A methionine at the end of a helix, followed directly by two arginines, marks this site on a putative PIN-family toxin from a Bacteroidota toxin-antitoxin system. Beside it, leucines form a greasy patch rimmed by polar and charged side chains. The binder is a 76-residue minibinder that lays two helices against this surface.

Target sequence: MKNKFFVFDTNTLISASIAYTSNPKKAVDKARRVGKLLFSNETLNELSLVLMRRKFDKYISLEDRLVYLQRVEKEATIRVTTSNFTDCRDVKDNIFLNLAFDWNAECIISGDTDLLILNPFKEIPIITPTQFLEQYS

Starting binder: NREYKRKQIKILREILDLFLERRAAVLAKYKSSNDDDDDDDDDDDDDDDDEVARFLRLFEIIYNILKRRLERLQAQ

Here is the predicted structure of the unmutated complex.
């Protein structure tokens, strides 16, 4: 049986960590049920760095952020990328395109307009958490 | 390739340093709040000790995961 890979952008993963009943949270949980969350070293490093920012101290305890990161590290499928796409307006977001393309992700889940306008990217859907929940049942 | 690896190593070192700073800040703050005199109450103050211990265990798990990731990149 072929494993399904799903790529989430960093902001969607952070939104999922903040709210118990948000569409980002539901989308991440669903992706874990039907396949695997796909990461590269770049995307894991970005998530780790962003989760440690002091601006989140008022909203989520450091302990809860560490619990979330531990779960991500335990469940992540980690892959090395070789592509160097430049399609994104924000250069940092190209890491998600590289990852999804190199490892044949089912889709990229993001709320970022700069990623969403590229949908579909080389036949890979780039869709919102709400769209993901509607399409993958 | 070498530039990709150098960049990831640099980022991981920065993350590990940030983790240590955050641990030190939490421990210093918690230690300051627990320096009360004549505290022999049996109430929920044990929750703070359990919380610190749980935090330290969780921190060590994550720190070691990141450190192993760094070591793998350095060995490539």
């Amino acid at each position: 049986m072929k494993n399904k890979f799903f790529v989430f952008d960093t902001n969607t993963l952070i939104s999922a960590s903040i709210a118990y009943t948000s569409n980002p949270k539901k989308a991440v949980d669903k992706a874990r049920r039907v396949g695997k969350l796909l990461f590269s070293n770049e995307t894991l490093n970005e998530l780790s760095l962003v989760l440690m920012r002091r601006k989140f101290d008022k909203y989520i305890s450091l302990e809860d952020r560490l619990v979330y990161l531990q779960r991500v590290e335990k469940e992540a499928t980690i892959r090395v990328t070789t592509s160097n796409f430049t399609d994104c307006r924000d250069v940092k977001d190209n890491i998600f395109l590289n990852l999804a393309f190199d490892w044949n992700a089912e889709c990229i889940i993001s709320g970022d307009t700069d990623l969403l306008i590229l949908n579909p990217f080389k036949e890979i859907p780039i869709i919102t958490p709400t769209q993901f929940l509607e399409q993958y049942s | 390739n070498r530039e990709y690896k150098r960049k990831q190593i640099k980022i991981l070192r920065e993350i590990l340093d940030l983790f240590l700073e955050r641990r030190a800040a939490v421990l210093a703050k918690y230690k300051s709040s627990n320096d009360d005199d004549d505290d022999d109450d049996d109430d929920d103050d044990d929750d703070d000790d359990d919380e610190v211990a749980r935090f330290l265990r969780l921190f060590e798990i994550i720190y070691n995961i990141l450190k192993r990731r760094l070591e793998r990149l350095q060995a490539q």

Every structure here is a model, and every effect on binding is computed from such models, not measured. Each mutant carries substitutions in the binder and is compared with the incumbent, the best design up to that point.

What does L18->F do to a leucine that rests on target M52? It is predicted to diminish binding. The mutant has no reliable modelled pose, so contacts cannot explain the result, though a rigid ring may be too bulky here.

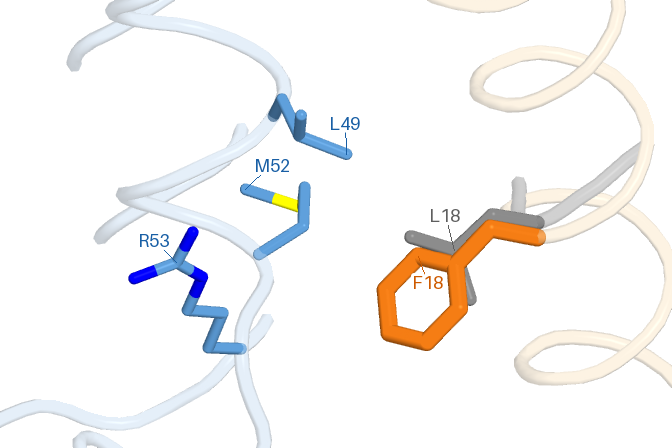
L18->F beside target L49, M52 and R53, with the old side chain gray, the new one orange and target residues blue. In every panel, a dashed line is a polar contact in that particular model; the description keeps to bonds found in a majority of the models.

How does R22->F fare? Binder R22 forms a salt bridge with target D57, hydrogen-bonds to the M52 backbone and lies against R54 and L62, close to the like charges of R54 and R65. The substitution is predicted to be damaging, and the binder's placement becomes uncertain. Phenylalanine removes the like charge but can make neither polar bond, which probably matters more.

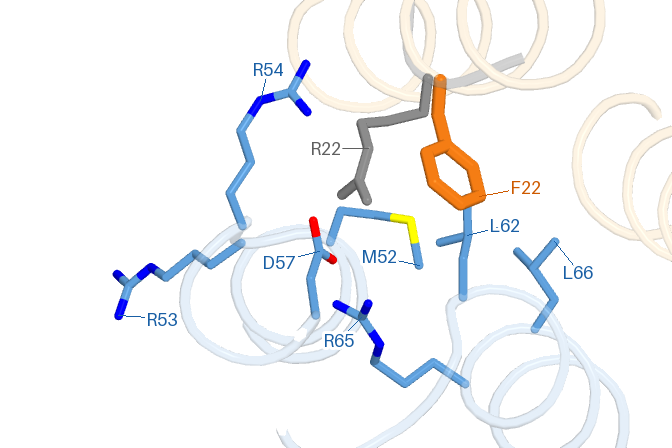
R22->F overlaid on the earlier pose, near target M52, R54, D57 and L62.

What follows from Y4->N/R69->W? Binder Y4 touches and hydrogen-bonds to target E42, while R69 leans on L44, bonds to N45 and pairs with E73. The combination is computed to be unfavorable, and no dependable pose emerges. Tryptophan cannot keep the salt bridge, but either substitution could be responsible.

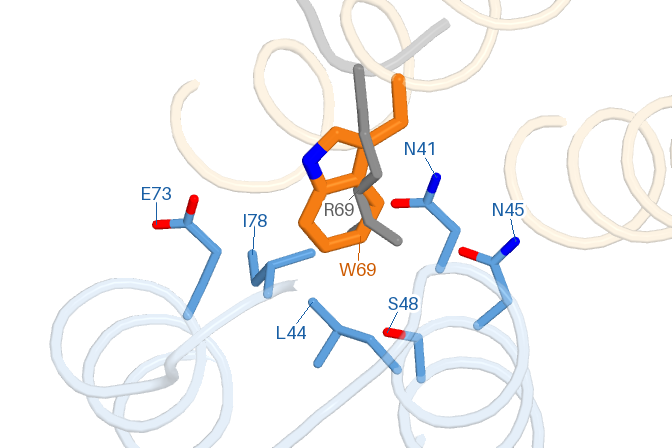
R69->W among target N41, L44, N45 and E73.

And F55->E/L73->F? Binder F55 sits on target L62 and L66, whereas L73 has no lasting contact. This mutant is predicted to destabilize the complex. Its pose is unresolved; a carboxylate facing leucines and target E63 is a plausible cost, though the two effects cannot be separated.

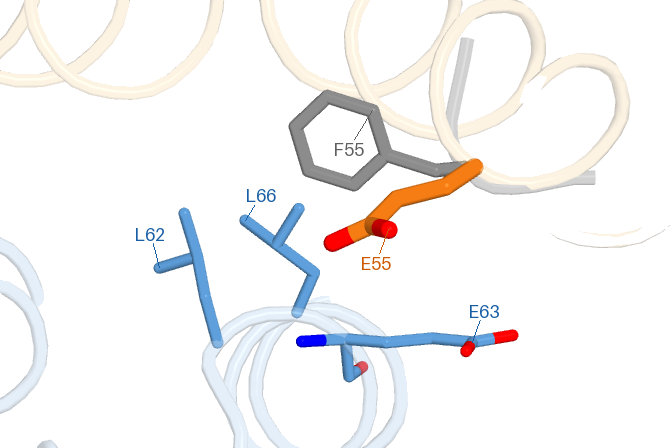
F55->E overlaid on the earlier pose, near target L62, E63 and L66.

What happens with I11->E/I61->T, where the isoleucines lie against target N45 and Q70, respectively? The pair is predicted to be advantageous and becomes the incumbent. Both new side chains only graze those partners, while binder F19 gains contact with target L69. Polar residues may suit these rim positions better, but neither substitution can be credited alone.

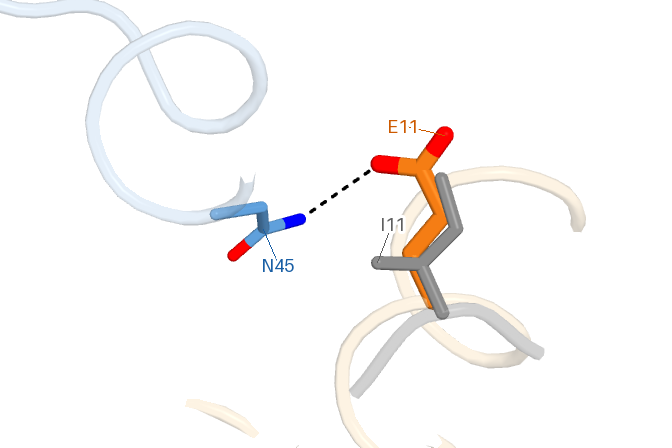
I11->E next to target N45.

What comes of Q8->N, shortening a glutamine that touches target N41 and E42 and hydrogen-bonds to N45? It is predicted to boost binding and is carried forward. N8 keeps the packing, bonds to target E42 and uses its own backbone to bond to N45. Binder Y4 trades its bond with E42 for bonds with target N84 and N98, and binder E11 settles against N45. The shorter amide seems to fit this polar cluster more neatly.

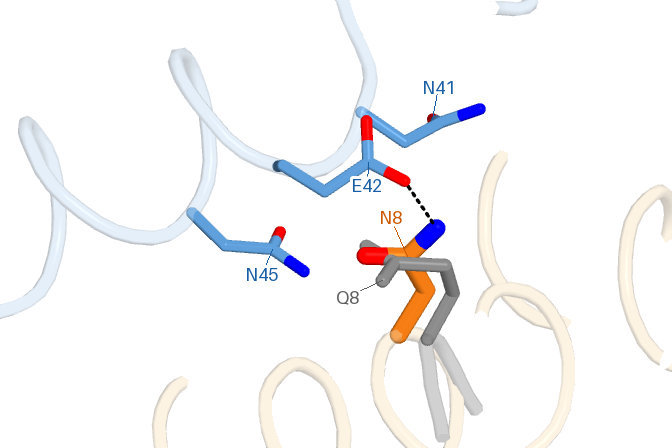
Q8->N with target N41, E42 and N45.

How does the site respond to I15->T/T61->H? Binder I15 covers target N45, S48 and L49, and T61 just brushes Q70. The computed effect is unfavorable. T15 hydrogen-bonds to N45 and still meets S48 and L49, and H61 rests on Q70. However, binder Y4 loses its recent bonds and N8 leaves target N41. Reduced nonpolar cover over L49 may contribute, although neither substitution is isolated.

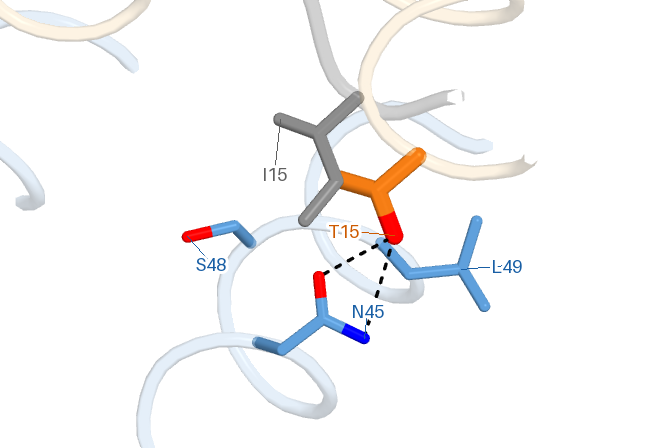
I15->T against target N45, S48 and L49.

What is the effect of R22->Q/R69->W? These arginines pair with target D57 and E73, and R69 now bonds to both N41 and N45. The mutant is predicted to be severely damaging, with no trustworthy pose. Neither replacement can form a salt bridge, a likely reason for the loss.

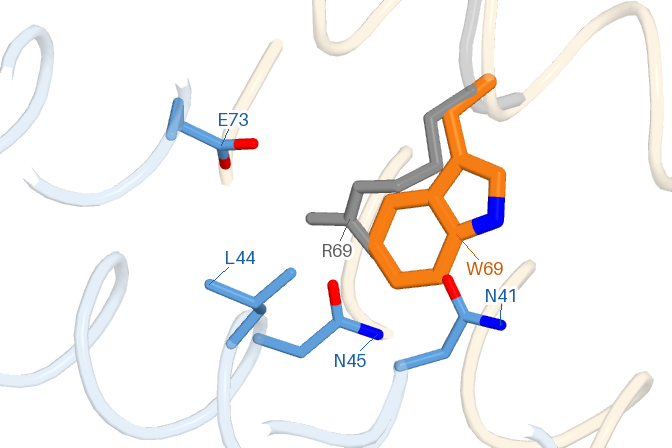
R69->W overlaid on the earlier pose, near target N41, L44, N45 and E73.

What about L18->R/F55->T? In the incumbent, L18 only skims target L49, and F55 contacts L62, E63 and L66. The pair is predicted to diminish binding sharply, and the model cannot place the binder with confidence. An added charge near the target's arginines could be at fault, as could thinner cover over its leucines.

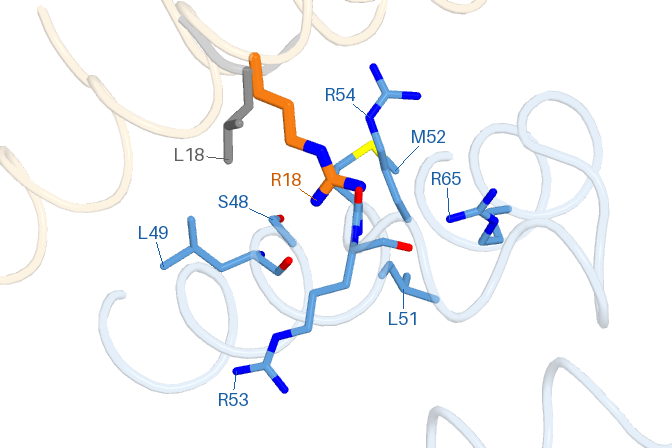
L18->R overlaid on the earlier pose, near target L49, M52, R53, R54 and R65.

Where does N1->E/L58->F lead? Binder N1 has no consistent partner, while L58 lies against target L66, V67 and Q70. The result is computed to be highly unfavorable. Without a credible pose, this mutant cannot show which substitution is responsible.

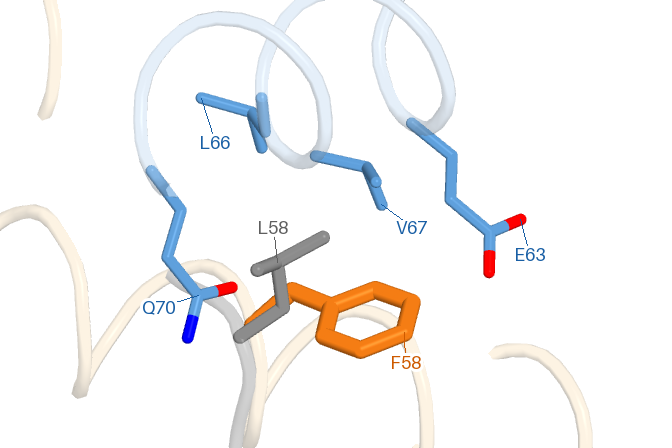
L58->F near target E63, L66, V67 and Q70, in the mutant that also carries N1->E.

What does L58->F do alone, replacing that same leucine? It is predicted to destabilize the complex greatly, so it suffices to explain the previous result. The ring still touches target L66 and V67 but loses Q70, and binder Y4 loses its bond to target N98. The larger side chain may hold the helices apart.

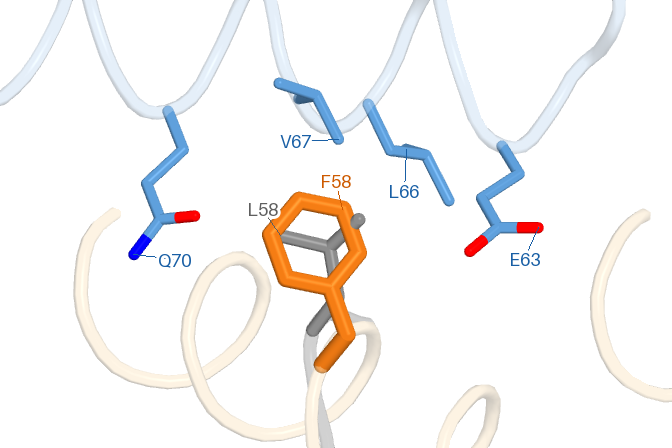
L58->F alone, facing target E63, L66, V67 and Q70.

And L58->A, again replacing the leucine on target L66, V67 and Q70? This substitution is predicted to boost binding substantially, and the mutant takes over as incumbent. A58 gives up the side-chain packing, and its backbone hydrogen-bonds to Q70. Further along the helix, binder T61, I65 and L66 gain contacts with target Q70, K74 and E73, respectively. A small residue apparently lets the whole helix sit closer, which also fits the phenylalanine result.

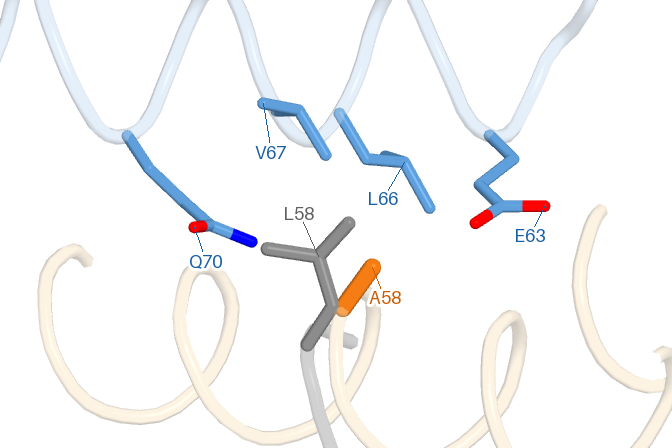
L58->A facing target E63, L66, V67 and Q70.

How does F59->D/R69->Q turn out? Binder F59 rests on target L66, and R69 still engages N41, L44, N45 and E73. A large loss of binding is predicted, and the pose is indeterminate. The mutant puts a charge beside a leucine and removes a salt bridge; either could be costly.

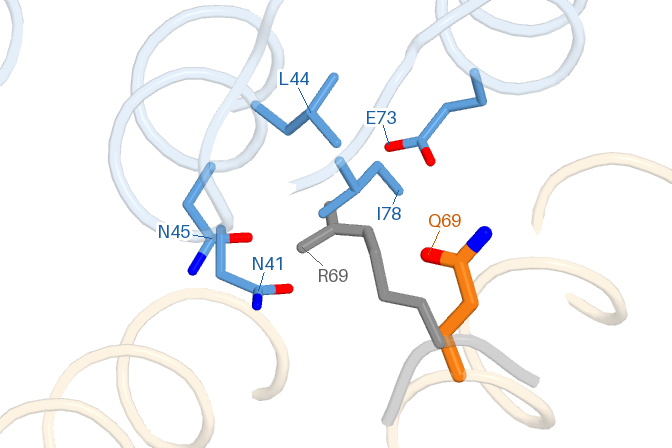
R69->Q overlaid on the earlier pose, near target N41, L44, N45 and E73.

What results from E11->A/F55->L, when E11 touches target N45 and L49 and F55 covers L62 and L66? The pair is predicted to be tolerated, with little net change, so the incumbent stays. A11 hardly reaches N45, and L55 meets L62 and E63. Binder F59 picks up target L62, while binder I62 loses target L66. The nonpolar contacts seem to rearrange at little overall cost.

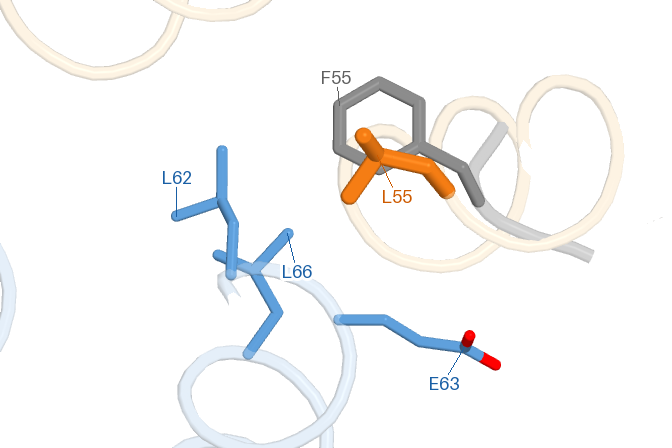
F55->L by target L62, E63 and L66.

What does L18->I make of the leucine's contact with target M52? The substitution is computed to be about neutral and is not kept. I18 only brushes target L49 and M52. Given the phenylalanine result, a modest aliphatic side chain may matter more here than tight contact.

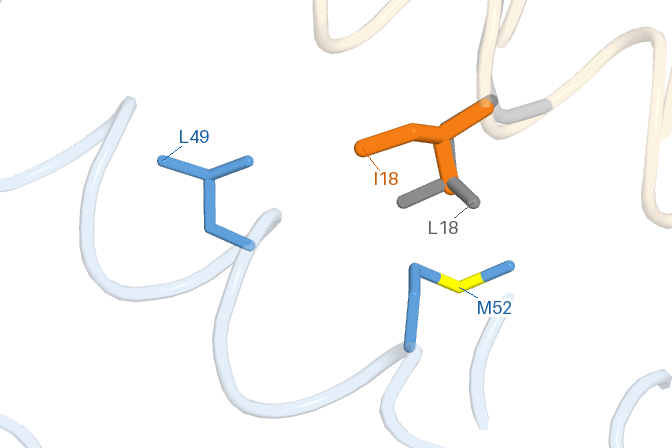
L18->I beside target L49 and M52.

How does E11->L/F55->M compare, again replacing the glutamate on target N45 and L49 and the ring on L62 and L66? It is predicted to be very damaging. L11 touches N45 but not L49, and M55 leaves both leucines for E63. Binder E51 approaches the like charge of target E63, binder A58 loses its bond to Q70, and binder N8 and I65 lose target N41 and K74. The second helix may have shifted out of its close fit, though the blame cannot be assigned to one substitution.

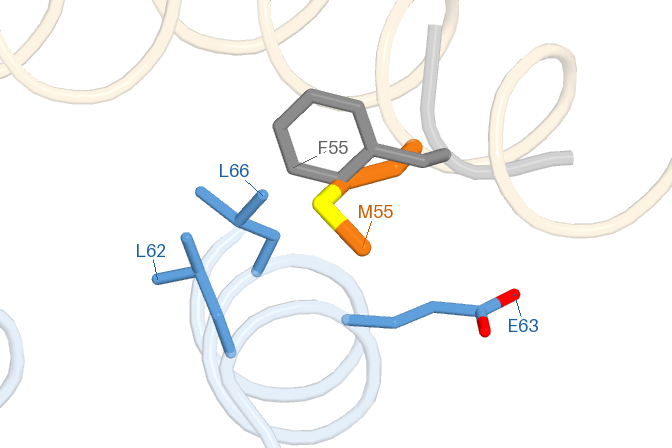
F55->M by target L62, E63 and L66.

The best design overall carries Q8->N/I11->E/L58->A/I61->T. It is predicted to bind far better than the starting design, with a confidently modelled interface.

Final binder: NREYKRKNIKELREILDLFLERRAAVLAKYKSSNDDDDDDDDDDDDDDDDEVARFLRAFETIYNILKRRLERLQAQ

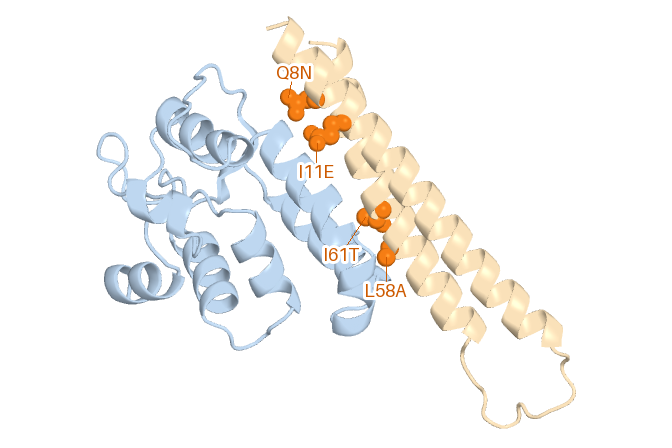
The final complex, with the target pale blue, the binder pale orange and side chains that differ from the start as orange spheres.

The predictions favor a nonpolar center, with binder I15, L18, F19, F55, F59 and I62 covering target L49, M52, L62, L66 and L69. Isoleucine can serve at binder position 18, and leucine at 55, at least alongside A11. Flanking this center, binder R22 pairs with target D57 and binder R69 with target E73. Every mutant lacking either arginine is predicted to bind worse, although only position 22 is tested alone.

The clearest preferences are for alanine at binder position 58, where the helix passes target Q70, and asparagine at 8, against target N41 and E42. Polar residues at binder positions 11 and 61 are favored as a pair. The predictions argue against aromatic rings at 18, 22 and 58 and, less firmly because those mutants carry other substitutions, against polar or charged residues at 15, 18, 55 and 59.